Designing a minibinder against a Corynebacterium transcriptional regulator

The target is a transcriptional regulator from Corynebacterium, or possibly one domain of it.

Target sequence: MSRNHTREKFRKVRIDPGVIDQACTNLGLGDDKLGAKLRRSQTTIRQWRKGDTVPTASDLVRLQFLTGRPYSTMLICEDGGDDTDQVA

Starting binder sequence: SSAADKMLNVYVLNVAREVIKNRGYGKVEKVARRHLAEMERLSGEFDFDEDDVKFVVRNAKKEIKRRLA

The two are predicted to dock like this:
Amino acid sequence: MSRNHTREKFRKVRIDPGVIDQACTNLGLGDDKLGAKLRRSQTTIRQWRKGDTVPTASDLVRLQFLTGRPYSTMLICEDGGDDTDQVA
Amino acid sequence: SSAADKMLNVYVLNVAREVIKNRGYGKVEKVARRHLAEMERLSGEFDFDEDDVKFVVRNAKKEIKRRLA
């Protein structure tokens, strides 16, 4: 019934800023007009790019539609860069 | 690792931000349930359950405390 993978540790995430670049390119828009299309300020778009905030669910759905990228590729886990300690 | 696991982390952050912004500290679960239900409805790709809600609520509360400390 439940999905056991939902019990993994919390990991801070951010959007891959390339998603925003691709949405802009696909639409022929700059950040200002992309923001307007998403009903977001240009400041919010910049915050997403910097990793200061993460998009909402509806924002991610719209960005997924605009870019065609799988959801798993749109997000980057920010573990402080030491997530490669996979000792066999 | 999976899209669903990464998305839960998104909701932890978004729920914490919304609760702090709106000073809704007694409403963390209500906010979490709304975010998860909205994503299920909008995407059609995710099927979150009560354990997912618990994960988001627990971690959002921790994140709120961390940001307010």

All structures and substitution effects described here are inferred from a model's predictions, not measured.

1. Q: What does A3M/D52L do to the starting binder, the first working design?

A: The modelled interaction gets much weaker, and the variant is dropped. Binder A3, in helix 1, rests against target S72, while D52 in helix 3 has no consistent partner. Methionine may be too bulky for its spot, but the variant cannot be placed reliably on the target, and either substitution could be responsible.

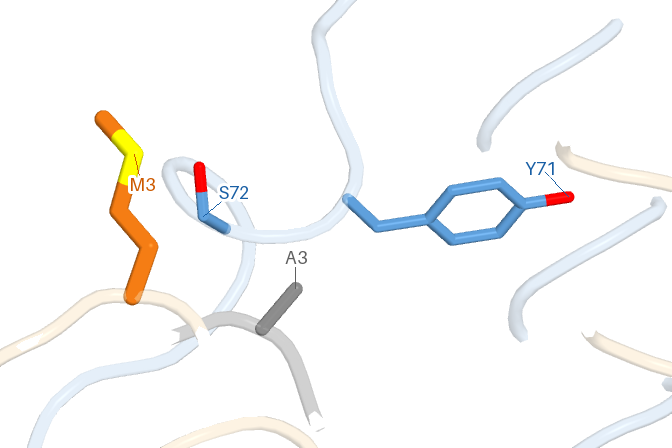
Binder substitution A3M beside target Y71 and S72, with the old side chain gray, the new one orange and target residues blue. These views use one predicted model apiece and draw its polar contacts as dashes; the text follows the consensus of the predictions, so the two can differ.

2. Q: How does F46Y/D52H compare with the working design?

A: It scores below it and is set aside. Binder F46, in the loop between helices 2 and 3, lies against target Y71. Tyrosine adds a hydroxyl that may suit this ring contact poorly, and D52H removes a negative charge. The new binding arrangement is too uncertain to show which matters.

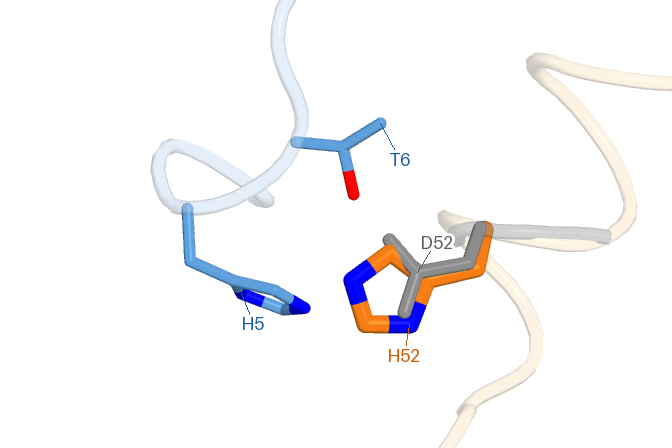
Binder substitution D52H, shown with target H5 and T6.

3. Q: What happens with E45Q, in the same binder loop?

A: It is predicted to be tolerated, with no real gain, so E45 stays. Glutamate and glutamine have nearly the same shape, and both lean on target Y71. This contact apparently does not need the negative charge.

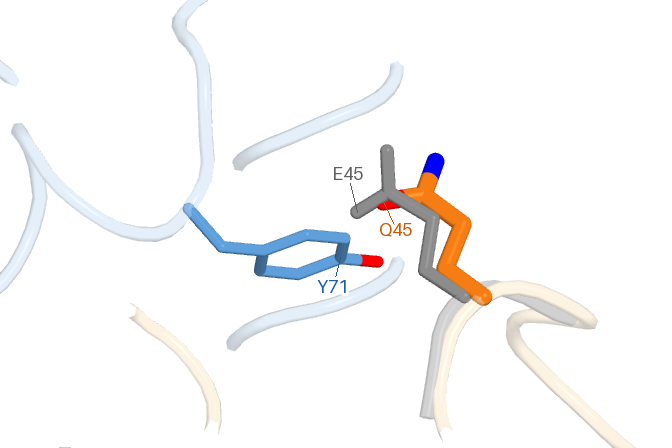
Binder substitution E45Q next to target Y71.

4. Q: What is the effect of the loop substitutions F46L/D47Q?

A: A predicted loss, and neither is kept. Leucine is hydrophobic but lacks the flat ring that binder F46 presents to target Y71, while binder D47 has no regular contact to lose. The missing ring is a plausible cause, though the substitutions come together and the model gives no dependable view of their contacts.

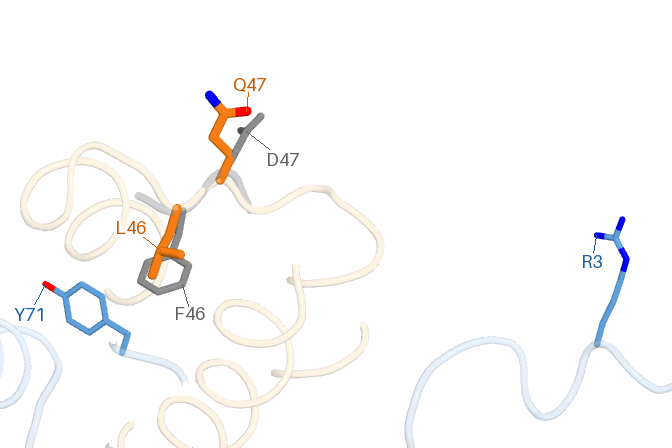
Binder substitutions F46L/D47Q with target R3 and Y71.

5. Q: How does the binder respond to R17Y in helix 1?

A: The modelled interaction is about as strong as before, and the working design keeps R17. The arginine hydrogen-bonds to the backbone of target V54, whereas tyrosine finds no lasting contact. That bond seems to contribute little overall, perhaps because water can satisfy the same groups.

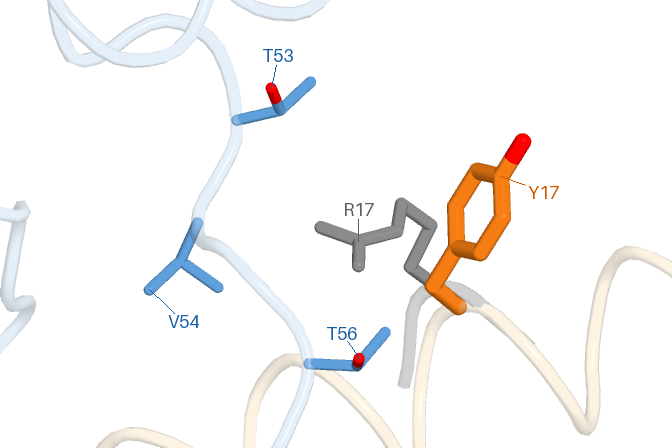
Binder substitution R17Y near target T53, V54 and T56.

6. Q: What comes of M7A/E38D?

A: The pair is predicted to be very damaging and is discarded. Binder M7 reaches from helix 1 to target L60, while E38 in helix 2 makes no sustained contact. Cutting methionine back to alanine could leave a gap in the hydrophobic packing. With no trustworthy placement of the variant and E38D also present, that remains an inference.

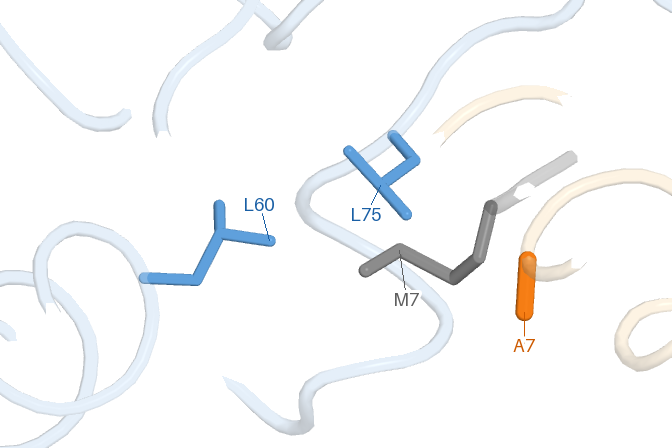
Binder substitution M7A with target L60 and L75.

7. Q: Where does L13K/L42Y stand against the working design?

A: It scores far below it and is not adopted. Binder L13, in helix 1, nestles among target F10, V13 and V54, and binder L42, in helix 2, meets target S58. Lysine would bring a charge into a nonpolar patch, and tyrosine might crowd its neighbour. Either could hurt, and the model settles on no clear arrangement.

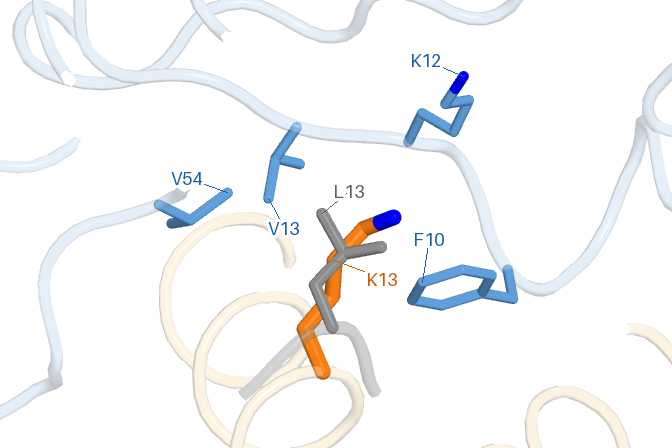
Binder substitution L13K among target F10, K12, V13 and V54.

8. Q: What does D5N/E45F change?

A: The variant is predicted to bind worse, so the working design stands. In helix 1, binder D5 sits near the like charge of target E8, and asparagine replaces that repulsion with a hydrogen bond. In the loop, however, F45 only grazes target Y71, where E45 fitted closely. The lost packing may outweigh the new bond, but the pair does not separate their effects.

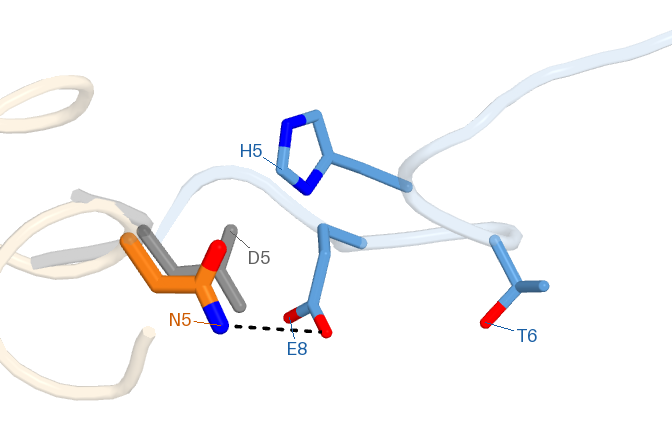
Binder substitution D5N alongside target H5, T6 and E8.

9. Q: How does K6L, in helix 1, fare?

A: It brings a predicted gain and enters the working design. Binder K6 hydrogen-bonds to the backbone of target S72 and L75 and lies along L75 and C77. Leucine only brushes these residues and target V13. Elsewhere, binder S43 now meets target Y71, binder D51 meets target H5, and binder D52 forms a salt bridge with target R3. The benefit may come from removing a charge from nonpolar surroundings, or from the binder settling differently.

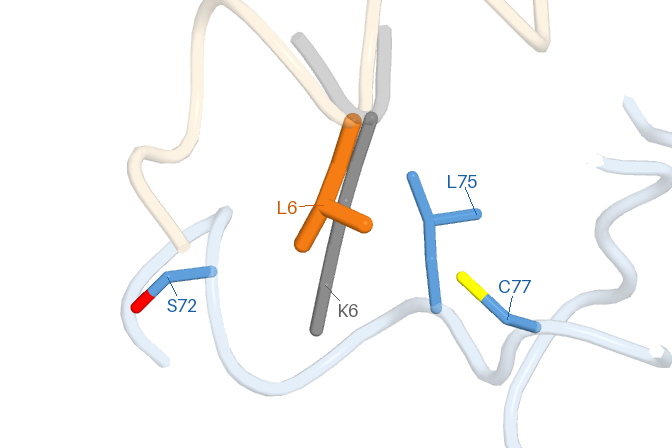
Binder substitution K6L beside target S72, L75 and C77.

10. Q: What follows from L6A/V28T?

A: The modelled interaction gets weaker, and L6 and V28 are retained. Alanine keeps light contact with target V13 and L75 but no longer reaches S72 or C77, although binder V10 gains contact with target V13. Leucine's extra reach may therefore be useful. Binder position 28, in helix 2, has no stable target contact in either form, but threonine could affect the binder's own fold.

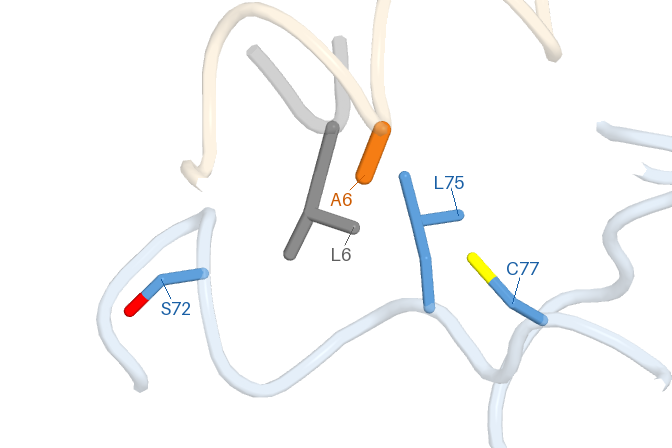
Binder substitution L6A with target S72, L75 and C77.

11. Q: What is the result of N9Q/D52Q?

A: A large predicted loss, so the variant is dropped. Like N9, binder Q9 touches target F10 and V13 and hydrogen-bonds to the R11 backbone, but it no longer packs against R11. Binder Q52 loses the salt bridge to target R3 and a hydrogen bond to target H5. Binder D51 also leaves H5, while binder L6 moves closer to target L75. The lost helix 3 contacts are a reasonable explanation, though the longer side chain at position 9 may share the blame.

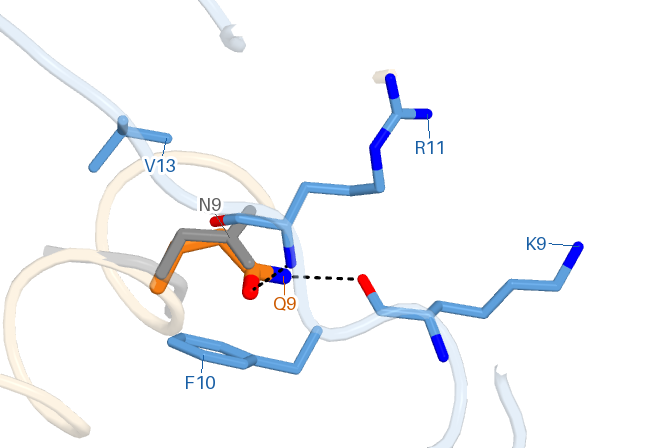
Binder substitution N9Q near target K9, F10, R11 and V13.

12. Q: How does A4L/N59I affect the working design?

A: The variant is predicted to bind much worse and goes no further. Binder A4, in helix 1, just reaches target R3, and binder N59, in helix 3, sits against target F10. Both replacements are more hydrophobic, but leucine's size or isoleucine's branching may fit poorly. The predicted complex is too uncertain for contacts to explain the result.

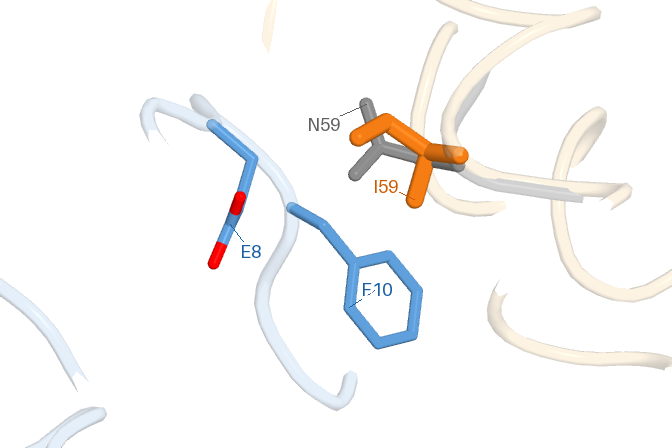
Binder substitution N59I with target E8 and F10.

13. Q: What does L13N do?

A: It is predicted to be severely damaging, and L13 stays. Leucine fits against target F10 and V54, which the smaller, polar asparagine hardly reaches. Binder F55 also loses its contacts with target K9 and F10. This suggests that a hydrophobic residue at position 13 supports the surrounding interface, in keeping with the L13K/L42Y result.

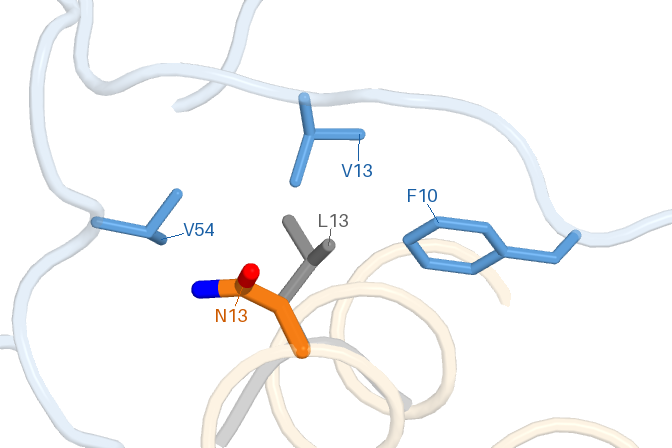
Binder substitution L13N among target F10, V13 and V54.

14. Q: How does F46V compare?

A: It scores far below the working design, which keeps F46. Valine fails to hold target Y71, and binder S43 and E45 lose their contacts with it too. The phenylalanine ring probably steadies this whole stretch of the binder. The losses in the pairs containing F46Y and F46L are consistent with a preference for phenylalanine itself.

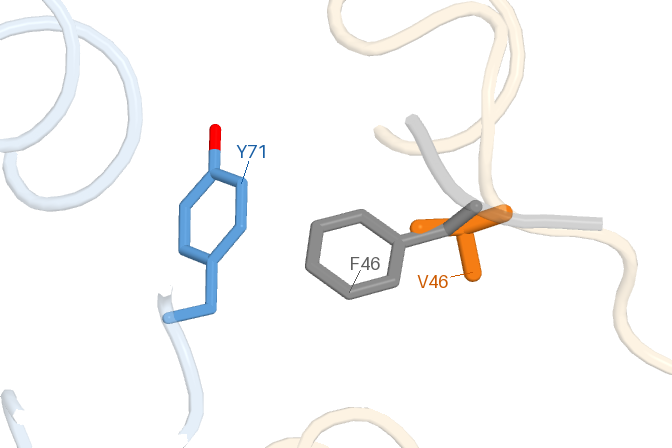
Binder substitution F46V beside target Y71.

15. Q: What happens with Y11L, in helix 1?

A: The modelled interaction gets much stronger, and Y11L joins K6L in the working design. Binder Y11 presses on target A57, which leucine only skims. Binder L6 now fits against target L75, while binder D52 loses its hydrogen bond to target H5. A smaller side chain may let helix 1 seat better, but the contacts do not clearly explain so large an effect.

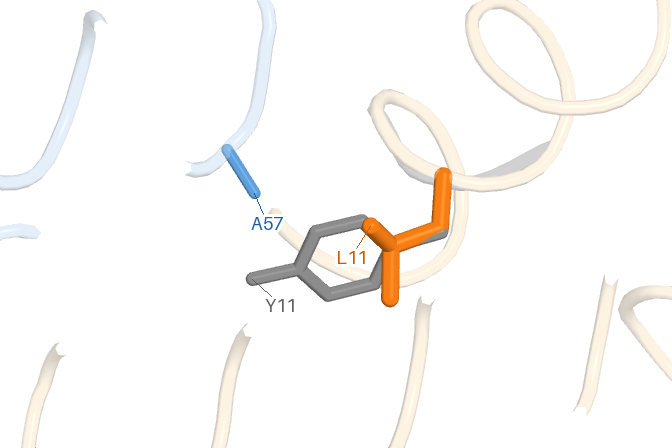
Binder substitution Y11L next to target A57.

16. Q: What is the effect of A3S/S43L?

A: The variant scores about level with the working design and is not carried forward. In helix 2, binder L43 reaches target V61 as well as Y71, but binder S3 keeps only a faint touch on target S72, where alanine met both Y71 and S72. Binder L13 gains target V13, and binder N14 bonds to the target V54 backbone. Against that, binder M39 and E45 leave Y71, binder L6 loosens from target L75, and binder D5 nears the like charge of target E8. These shifts may simply cancel.

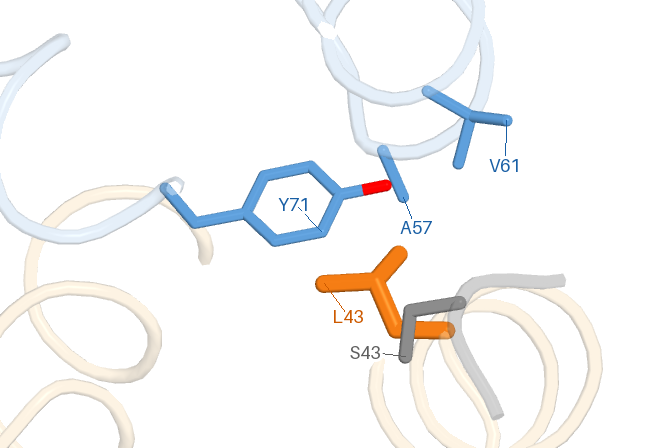
Binder substitution S43L with target A57, V61 and Y71.

17. Q: How does A4K/M7Y, in helix 1, fare?

A: The pair is predicted to be advantageous, and both substitutions are kept. Binder Y7 preserves methionine's contacts with target L60 and Y71, adds L75, and hydrogen-bonds to the Y71 backbone. Binder K4 gives up alanine's contact with target R3, and binder A3, L6 and V10 ease away from target Y71, S72 and V54, respectively. Tyrosine, with a ring for packing and a hydroxyl for bonding, is the likelier contributor, but it is not tested alone.

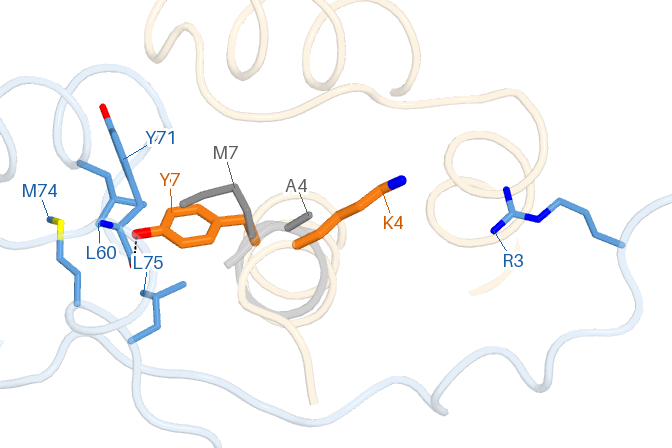
Binder substitutions A4K/M7Y with target R3, L60, Y71, M74 and L75.

The best design overall carries A4K/K6L/M7Y/Y11L and is predicted to bind far better than the starting binder.

Final binder sequence: SSAKDLYLNVLVLNVAREVIKNRGYGKVEKVARRHLAEMERLSGEFDFDEDDVKFVVRNAKKEIKRRLA

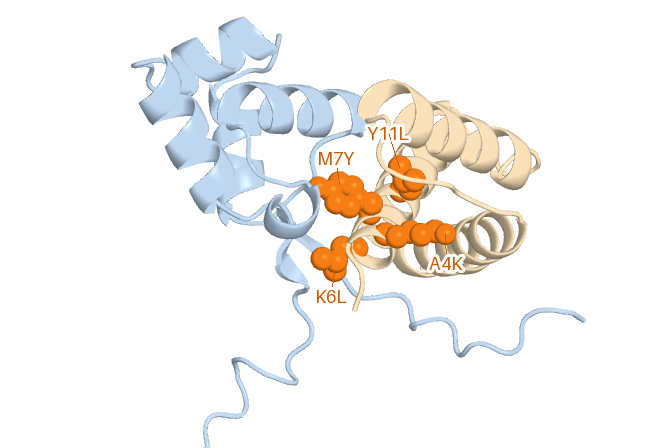
The whole final complex, with the target pale blue, the binder pale orange and side chains that differ from the start as orange spheres.

Against this target, the predictions favor a largely hydrophobic face on binder helix 1. Binder L6, Y7, V10, V12 and L13 together cover target F10, V13, V54, L60, Y71, L75 and C77. Leucine is preferred over lysine at position 6, over tyrosine at 11 and over asparagine at 13, while support for tyrosine at 7 comes only alongside A4K. Binder N9, N14 and R17 add hydrogen bonds to the target backbone, though the one from R17 appears dispensable.

The rest of the modelled interface gathers mainly around the target's aromatic residues Y71 and F10. Binder M39, S43, E45 and F46 surround Y71, with phenylalanine favored at 46 and the charge at 45 optional. Binder F55 and N59 lie against F10, and the acidic binder residues D49 and D52 pair with target R3 and R7, respectively.

The predictions argue most directly against a polar residue at binder position 13 and a small one at 46. Paired substitutions also caution against alanine at 6 or 7 and against removing the acid at 52, with less certainty about the cause. More contact at a single position is not always favored: leucines at 6 and 11 initially touch the target less than the residues they replace, yet each brings a predicted gain.